# Mutations in an antibody Fv designed against a GntR-type domain

The target was the HTH gntR-type domain-containing protein from Actinocatenispora sera.

Target sequence (possibly a single domain of the protein): MNPDVPLYAWEQIRELIRGRVDDGTYQGKLPAEVDLAAELGVARGTVRHALTDLVAAGVLVSVRGLGYFVARNRP

Starting Fv, with each chain numbered sequentially: VH: QVQLQESGPGLVKPSQTLSLTCTVSGYSNLDGSAWNWIRQHPGKGLEWIGYILLDGSTKYNPSLKSRVTISRDTSKNQFSLKLSSVTAADTAVYYCARTTEHNSYWGQGTLVTVSS VL: DVVMTQSPLSLPVTLGQPASISCRSSQSLDKDDDDDSLEWFQQRPGQSPRLLIYGVSNRASGVPDRFSGSGSGTDFTLKISRVEAEDVGVYYCYQIGEDPSTFGQGTKLEIK

Co-folded model of the target and the binder:
Amino acid sequence: MNPDVPLYAWEQIRELIRGRVDDGTYQGKLPAEVDLAAELGVARGTVRHALTDLVAAGVLVSVRGLGYFVARNRP
Amino acid sequence: QVQLQESGPGLVKPSQTLSLTCTVSGYSNLDGSAWNWIRQHPGKGLEWIGYILLDGSTKYNPSLKSRVTISRDTSKNQFSLKLSSVTAADTAVYYCARTTEHNSYWGQGTLVTVSS
Amino acid sequence: DVVMTQSPLSLPVTLGQPASISCRSSQSLDKDDDDDSLEWFQQRPGQSPRLLIYGVSNRASGVPDRFSGSGSGTDFTLKISRVEAEDVGVYYCYQIGEDPSTFGQGTKLEIK
């Protein structure tokens, strides 16, 4: 995390994930929360907060039991 | 709202392939859904068969995996079940169902009987 | 496979009284900080199953608040605070945490 940026940790993770969606690194199903948390070196709750916000923004969708996916009609 | 309807033959002979189609209708954003087949045996209850996602990926119950194919036709808003080499043990009511984050939507079910 | 065992299998209840259905899994459905993957379905006579509860305790849309779910680990409960005539049917617990997803054998709720 960059402490000089006026963003909470989850907001920084949100922008990272959004960037991976935008550049095509994620095109369908995202890695599981636990795997993203391990990769990014943050608490799982921080990843969940970022993913949940991206679902609310219409960038991702979630399916119960299956995780998160890139939305087809994202803004 | 979104509706699901199963269709296909109600009678299938042993060793043949059971083939069913689920037609999806209604206004809906279909993102965020898993498209399931489930069956209900007389006296044994409910058994999950498998699902297909919008990207075409599938997952099958290991007990049926060697005999099951689920596929979709995006141009017709349909997804299908094929179950090969059927026996009397495959007699059941077959349901298609849509799973979302907060809900589950089921078709009416269709009885398939496997008999000579 | 995870075996889901329901109790009782038959549940006669007086109209207006509470009902409670137990579901036990053969292995824990909890992981570290994961939410439970336990669901409840209702199947009224002649109808398709209907989702009542997901994530152990969350009511699906349109489900009356007299239905509630609870539990963790291997032990889960569905409660109906006041049974109504429309509640007649078979109730199934269902787990989605382990492959394959599996149902309990069902509990038939009847009005005495």
């Amino acid at each position: 995390m960059n402490p000089d940026v006026p963003l909470y940790a989850w907001e920084q993770i949100r922008e990272l994930i959004r960037g991976r969606v935008d550049d095509g690194t994620y095109q369908g199903k995202l890695p599981a929360e636990v795997d993203l948390a391990a990769e990014l070196g943050v608490a799982r709750g921080t990843v969940r907060h970022a993913l949940t916000d991206l679902v609310a923004a219409g960038v991702l969708v979630s399916v119960r039991g299956l995780g998160y996916f890139v939305a087809r009609n994202r803004p | 709202q979104v509706q699901l309807q199963e269709s296909g033959p109600g009678l299938v002979k042993p060793s043949q392939t059971l083939s069913l189609t689920c037609t999806v209708s209604g206004y809906s954003n279909l993102d965020g859904s898993a498209w399931n087949w489930i069956r209900q045996h007389p006296g044994k209850g409910l058994e999950w068969i498998g699902y297909i996602l919008l990207d075409g990926s599938t997952k099958y119950n290991p007990s049926l995996k060697s005999r099951v194919t689920i596929s979709r036709d995006t141009s017709k808003n349909q997804f299908s079940l094929k179950l090969s080499s059927v026996t009397a043990a495959d007699t059941a009511v077959y349901y298609c169902a849509r799973t979302t984050e907060h809900n589950s939507y089921w078709g009416q079910g269709t009885l398939v009987t496997v008999s000579s | 496979d995870v075996v889901m065992t329901q109790s009782p299998l038959s549940l006669p209840v007086t109209l207006g009284q509470p009902a409670s259905i137990s579901c036990r899994s053969s292995q824990s459905l909890d992981k570290d900080d994961d939410d439970d993957s336990l669901e409840w379905f209702q199947q009224r006579p002649g109808q398709s199953p209907r989702l009542l509860i997901y994530g152990v305790s969350n009511r699906a849309s349109g489900v009356p608040d007299r239905f509630s779910g609870s539990g963790s680990g291997t032990d889960f409960t569905l409660k109906i605070s006041r049974v109504e005539a429309e509640d007649v049917g078979v109730y199934y617990c269902y787990q989605i945490g382990e492959d394959p997803s599996t149902f309990g054998q069902g509990t038939k709720l009847e009005i005495k």

All structures and outcomes below were predicted by computation, and none was measured in an experiment.

## Round 1

Heavy-chain Ser57Asp, in CDR-H2, was expected to enhance affinity and became the current lead. The starting design could not be placed reliably on the target, and the new aspartate made no persistent contact, so no direct interaction explained the gain.

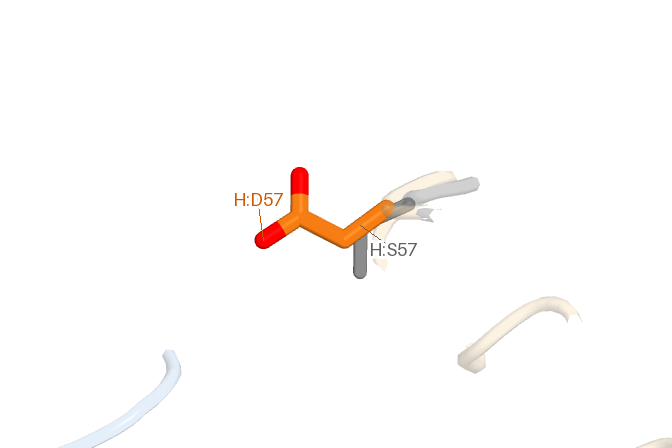
Heavy-chain Ser57Asp is shown with the old side chain in gray and the new in orange; target residues, blue in close-ups, are too distant to appear. Only one of the repeated predictions is pictured each time, with dashes for its possible hydrogen bonds; only those that persist from model to model count as bonds in the text.

## Round 2

Heavy-chain Leu53Asp, Leu54Pro and Glu101Gln together enhanced predicted affinity, and all were carried forward. In CDR-H2, Asp53 stayed against target Phe69. Whereas Leu54 had only grazed target Arg74, the proline ring rested on Val61, Val63 and Phe69, a hydrophobic patch on the target's strands. In CDR-H3, Gln101 remained beside target Ser62 and Arg64, now hydrogen-bonding to both through its backbone.

Heavy-chain Asp55 gained packing with target Gly28 and Phe69 and a hydrogen bond to the Lys29 backbone, while heavy-chain Asp31 lost contact with target Val61 and its bond to the Arg72 backbone. Better coverage of the patch may have helped, but no mutation could be credited individually.

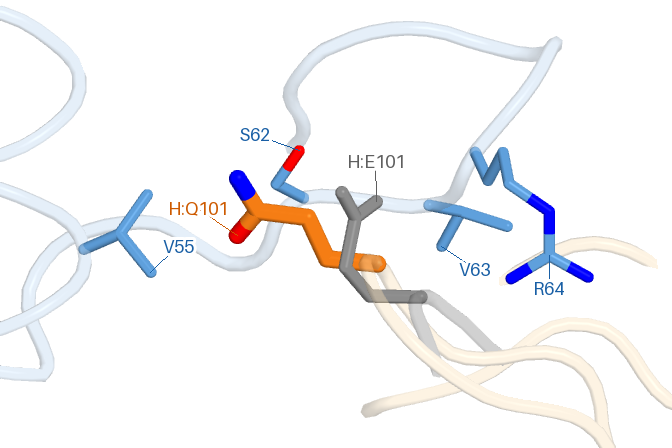
Heavy-chain Glu101Gln is shown with target Val55, Ser62, Val63 and Arg64.

## Round 3

Heavy-chain Pro54Leu with light-chain Glu39Gln was expected to reduce affinity greatly, and the current lead was kept. No reliable binding arrangement emerged. The mutations removed both the compact ring on the hydrophobic patch and a CDR-L1 charge that had formed a salt bridge with target Arg64. Either loss could have been responsible.

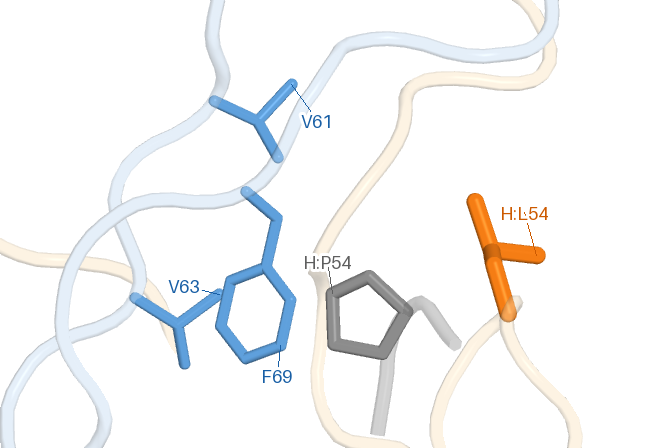
Heavy-chain Pro54Leu is superimposed on the earlier pose, with target Val61, Val63 and Phe69.

## Round 4

Heavy-chain Asn29Asp, Ser33Arg and Asp55Glu brought a large reduction in expected affinity and were discarded. The variant's position on the target was uncertain. In the current lead, Asn29 hydrogen-bonded to target Asn73, Ser33 brushed target Val63, and Asp55 linked the target's Lys29 backbone with its Arg72 side chain. A bulky cation beside the hydrophobic patch, or a longer acid at position 55, might have disrupted this fit.

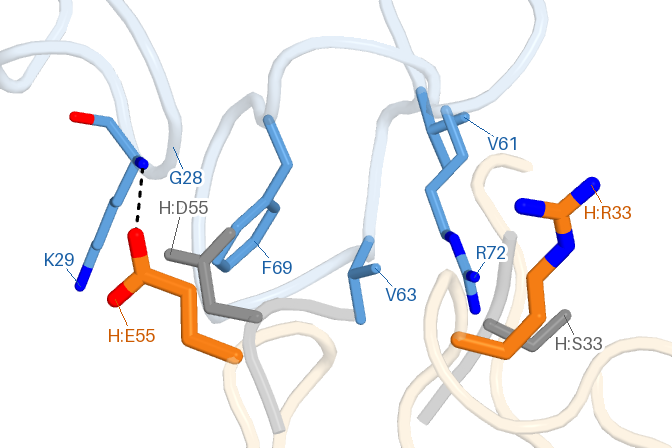
Heavy-chain Asp55Glu and Ser33Arg are shown with target Gly28, Lys29, Val61, Val63, Phe69 and Arg72.

## Round 5

Light-chain Asp33Glu left predicted affinity essentially unchanged and was not adopted. This CDR-L1 aspartate had lain against target Val34 and hydrogen-bonded through its backbone to target Arg44, whereas glutamate only skimmed Arg44. The original contacts therefore seemed to contribute little.

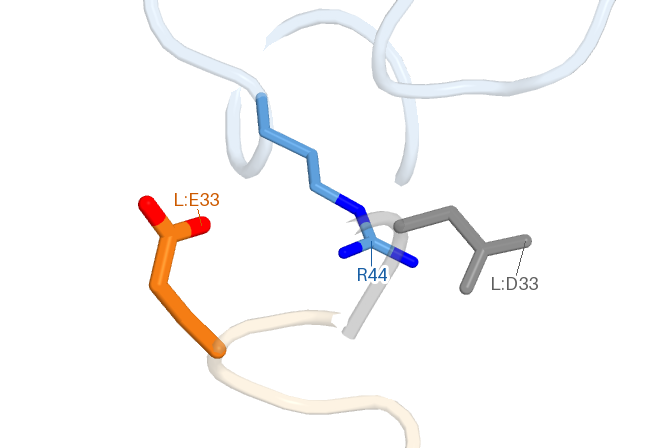
Light-chain Asp33Glu is shown with target Arg44, the earlier binder superimposed on the new pose.

## Round 6

With heavy-chain Gly32Phe, Thr99Tyr and His102Leu, affinity was expected to fall sharply, so the current lead stood. Gly32, in CDR-H1, had scarcely reached target Val61, while phenylalanine pressed against target Val61, Ala71 and Arg72. In CDR-H3, however, Tyr99 lost threonine's close packing with target Arg64, and position 102 remained peripheral. Light-chain Asp33 also lost its backbone bond to target Arg44. The added aromatic bulk may have created local contact at the expense of the wider fit.

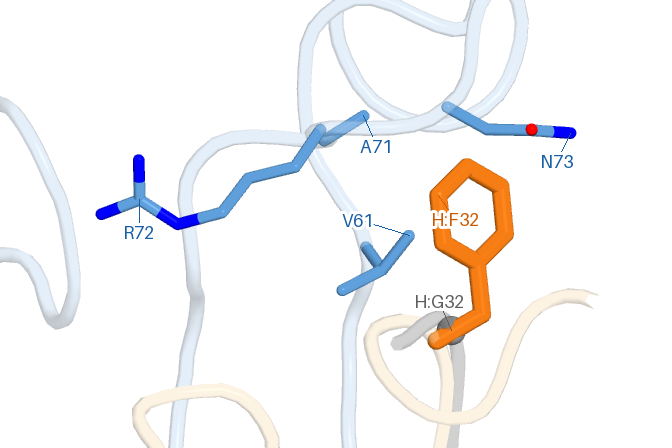
Heavy-chain Gly32Phe is shown with target Val61, Ala71, Arg72 and Asn73.

## Round 7

Heavy-chain Gly32Ala, Tyr51Phe and Asp55Phe were expected to reduce affinity and were set aside. Ala32 made only glancing contact, and Phe51 preserved tyrosine's packing with target Leu66. Phe55 lay against target Gln27 and Gly28, but its nonpolar ring could not reproduce aspartate's bond to the target's Lys29 backbone or its salt bridge with Arg72. Light-chain Asp32 and Asp33 also lost their backbone bonds to target Arg44. A new salt bridge from heavy-chain Asp31 to target Arg72 apparently did not compensate.

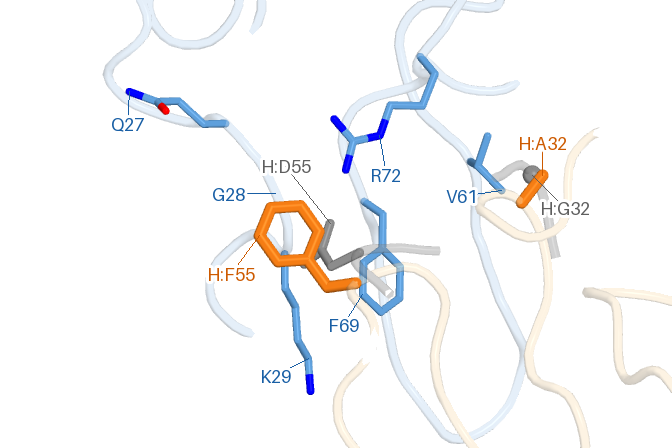
Heavy-chain Asp55Phe and Gly32Ala are shown with target Gln27, Gly28, Lys29, Val61, Phe69 and Arg72.

## Round 8

Heavy-chain Asp31Glu and Ser104Glu were expected to enhance affinity, and this variant became the current lead. Glu31, in CDR-H1, packed against target Arg72 as aspartate had. In CDR-H3, the hydrogen bond from Ser104 to target Arg64 gave way to a salt bridge, so both antibody chains now offered that arginine a carboxylate. This charge pairing was a plausible source of the gain, although neither mutation was tested alone.

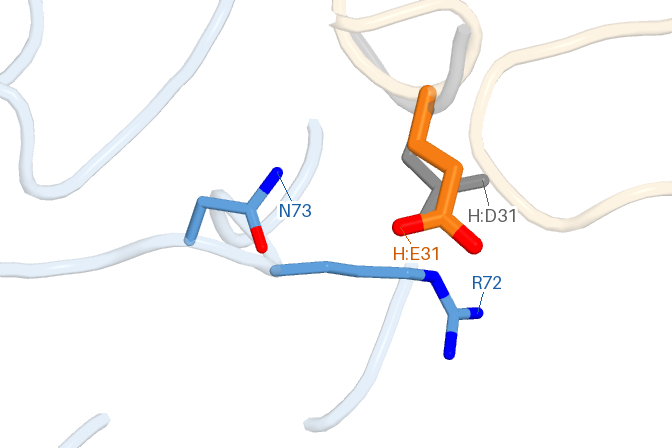
Heavy-chain Asp31Glu is shown with target Arg72 and Asn73.

## Round 9

Combining heavy-chain Leu30Val with light-chain Asp33Gly reduced predicted affinity, and neither was kept. Heavy-chain position 30, in CDR-H1, had no lasting target contact before or after. The glycine gave up aspartate's packing with target Val34 and only brushed Arg44. Elsewhere, light-chain Asp34 gained a salt bridge with target Arg48, but heavy-chain Asn29 lost its bond to target Asn73 and heavy-chain Pro54 its packing with target Val61, suggesting an indirect effect on loop placement.

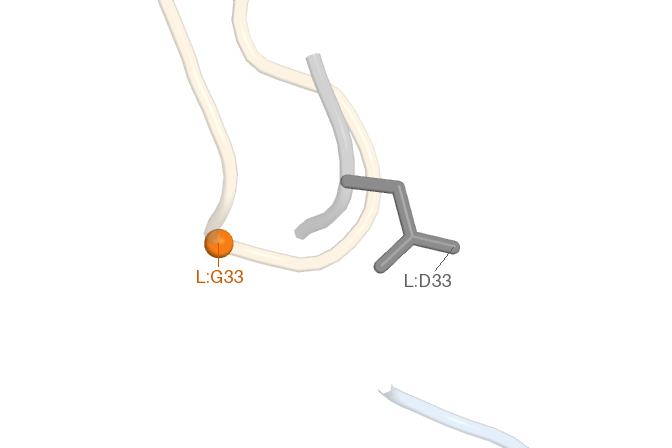
Light-chain Asp33Gly is shown with the earlier binder superimposed on the new pose and no target residue in range.

## Round 10

Heavy-chain Gly32Ser, Ser33Asn and Thr100Ile were expected to reduce affinity severely and were dropped. The CDR-H1 replacements stayed at the fringe of the hydrophobic patch. In CDR-H3, Ile100 still hydrogen-bonded to target Arg64 but lost the backbone-to-backbone pairing with it. Its neighbours suffered too, with Thr99 losing its packing against target Val63 and Gln101 its bond to target Ser62. Distortion of CDR-H3 was thus a possible cause, though it could not be assigned to a single mutation.

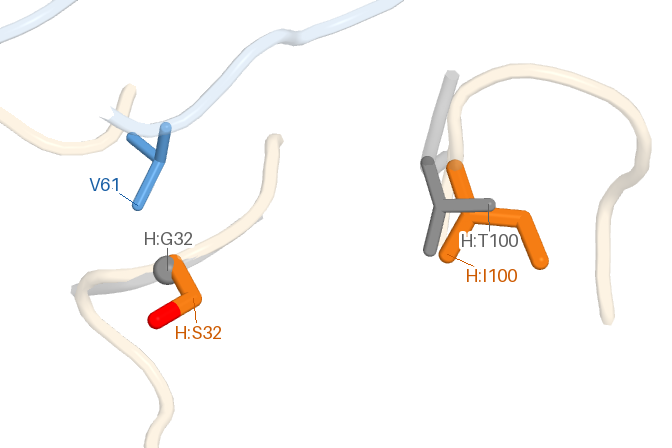
Heavy-chain Thr100Ile and Gly32Ser are shown with target Val61.

## Round 11

On its own, heavy-chain Leu30Val reduced expected affinity, leaving the current lead in place. Neither side chain engaged the target consistently, yet adjacent heavy-chain Asn29 again lost its hydrogen bond to target Asn73. The shorter, beta-branched valine may have altered the shape of CDR-H1.

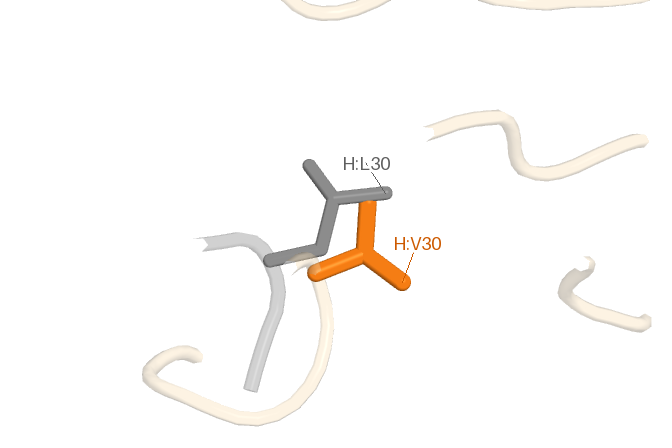
Heavy-chain Leu30Val is shown with no target residue near enough to draw.

## Round 12

Heavy-chain Asn29Val was predicted to be roughly neutral for affinity and was not retained. Valine could not replace the amide's hydrogen bond to target Asn73. Heavy-chain Glu31 and Asp55 also lost their respective packing and salt bridge with target Arg72, and heavy-chain Pro54 its packing with target Val61. These contacts appeared dispensable here, so loss of the Asn73 bond alone was unlikely to explain round 11.

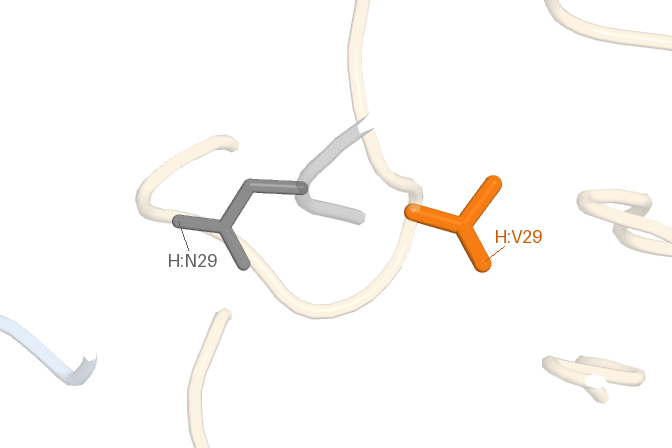
Heavy-chain Asn29Val is shown with the earlier binder superimposed on the new pose and no target residue in range.

## Round 13

Heavy-chain Asn29Val and Leu30Val with light-chain Asp33Gly made no appreciable difference to expected affinity, and the current lead remained. The contacts lost in round 12 were lost again, Val30 grazed target Arg72, and the light-chain glycine gave up contact with target Val34. The penalty of round 9 was therefore absent when Val29 was present, a dependence on context that the contacts did not explain.

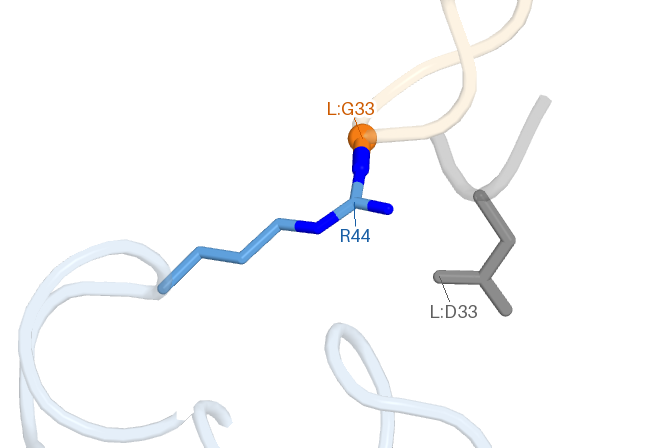
Light-chain Asp33Gly is shown with target Arg44, the earlier binder superimposed on the new pose.

## Round 14

After heavy-chain Asn103Asp and light-chain Ser37Val, predicted affinity was about the same, and neither was adopted. Position 103, in CDR-H3, bonded to target Arg64 through its backbone in both designs, which may explain why a similarly sized side chain was tolerated. Position 37, in CDR-L1, made no sustained contact in either. Heavy-chain Gln101 gained a hydrogen bond to the target's Arg64 backbone without evident benefit.

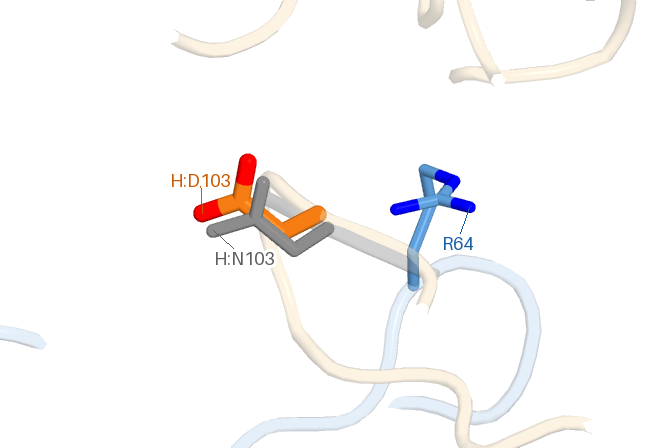
Heavy-chain Asn103Asp is shown with target Arg64.

## Round 15

Heavy-chain Thr99Ile was expected to reduce affinity and was rejected. Threonine had packed against target Val63 and Arg64, but isoleucine retained only Val63. Heavy-chain Gln101 lost its hydrogen bonds to target Ser62 and Arg64, and light-chain Ile96 its packing with that arginine. The larger, wholly nonpolar side chain probably unsettled the network around Arg64, consistent with the looser contact of tyrosine in round 6.

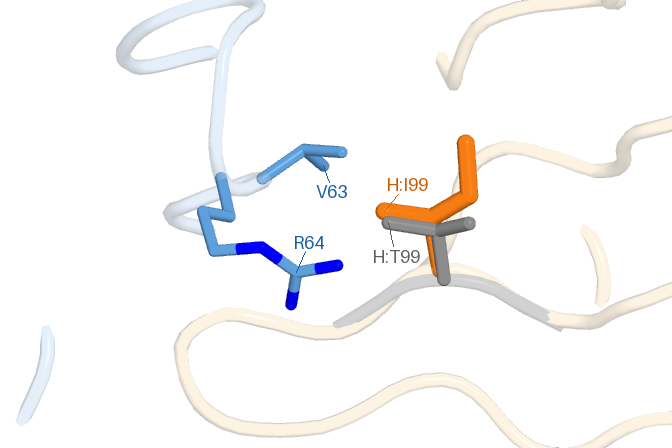
Heavy-chain Thr99Ile is shown with target Val63 and Arg64.

## Round 16

Heavy-chain Glu31Tyr and Pro54Tyr with light-chain Asp32Trp greatly reduced predicted affinity and were not carried forward. Tyr31 still lay against target Arg72, and the light-chain tryptophan preserved the contacts with target Val34 and Arg44. Tyr54 kept target Val61 and Phe69 but exchanged Val63 for Ala71 and Arg72, bonding to the latter's backbone. Heavy-chain Asn29 and Gln101 lost their bonds to target Asn73 and Ser62, respectively, and heavy-chain Thr99 its packing with target Val63. Aromatic bulk may have displaced the loops, and removing acids near target arginines may have added to the cost.

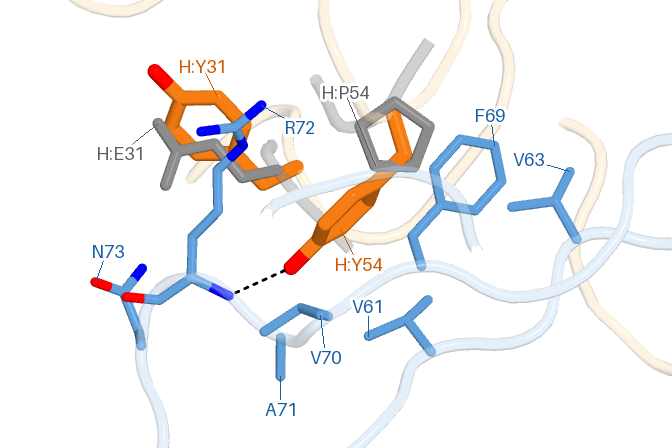
Heavy-chain Pro54Tyr and Glu31Tyr are shown with target Val61, Val63 and Phe69 through Asn73.

## Round 17

Heavy-chain Asp53Leu and Asn103Asp with light-chain Asp32Ser were expected to reduce affinity, so the current lead was retained. Leu53 still packed against target Phe69, and Asp103 kept its backbone bond to target Arg64, but the light-chain serine lost hold of target Val34 and Arg44. Heavy-chain Asp55 lost its polar links to target Lys29 and Arg72, and heavy-chain Asn29 its bond to target Asn73.

In return, heavy-chain Glu31 formed a salt bridge with target Arg72, heavy-chain Gln101 packed against target Arg64, and light-chain Ile96 reached target Leu66. Because Asn103Asp had been tolerated in round 14, removal of one or both of the other aspartates was the likelier cause.

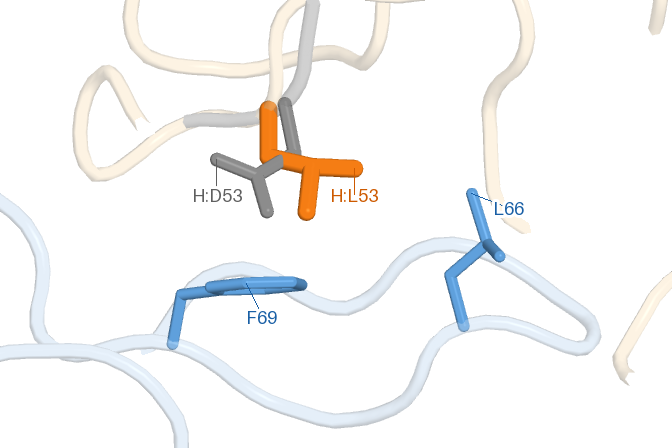
Heavy-chain Asp53Leu is shown with target Leu66 and Phe69.

## Final design and target preferences

The best design came from round 8 and carried heavy-chain Asp31Glu, Leu53Asp, Leu54Pro, Ser57Asp, Glu101Gln and Ser104Glu. Together these were expected to enhance affinity greatly over the start, with an interface modelled at moderate confidence.

Final Fv: VH: QVQLQESGPGLVKPSQTLSLTCTVSGYSNLEGSAWNWIRQHPGKGLEWIGYIDPDGDTKYNPSLKSRVTISRDTSKNQFSLKLSSVTAADTAVYYCARTTQHNEYWGQGTLVTVSS VL: DVVMTQSPLSLPVTLGQPASISCRSSQSLDKDDDDDSLEWFQQRPGQSPRLLIYGVSNRASGVPDRFSGSGSGTDFTLKISRVEAEDVGVYYCYQIGEDPSTFGQGTKLEIK

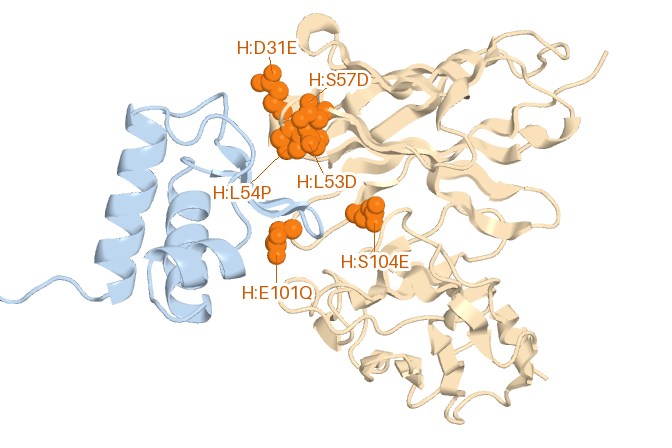
The final complex is shown with the target in pale blue, the binder in pale orange and side chains that differ from the start as orange spheres.

The predictions favored a binder organized around target Arg64. Acids at heavy-chain 104 and light-chain 39 paired with its charge, while light-chain Tyr54 and Ile96 and a small, polar threonine at heavy-chain 99 packed against it. Heavy-chain Thr100, Gln101 and Asn103 supplied backbone hydrogen bonds, with Gln101 also engaging target Ser62.

On the target's hydrophobic strands, the favored arrangement placed compact heavy-chain Pro54 against Val61, Val63 and Phe69, flanked by heavy-chain Asp53 and Asp55, with an aromatic ring at heavy-chain 51 against target Leu66. Further acids, heavy-chain Glu31 and light-chain Asp32, lay near target Arg72 and Arg44, respectively. Heavy-chain Asp57 was preferred despite lacking direct contact, as was Leu30 when it followed Asn29.

The predictions disfavored isoleucine at heavy-chain 99, along with combinations that enlarged heavy-chain 32, 33, 54, 55 or 100 or removed the acids at heavy-chain 53 or light-chain 32 or 39, although individual contributions remained unresolved. Overall, they favored compact side chains and well-placed negative charge over added hydrophobic bulk.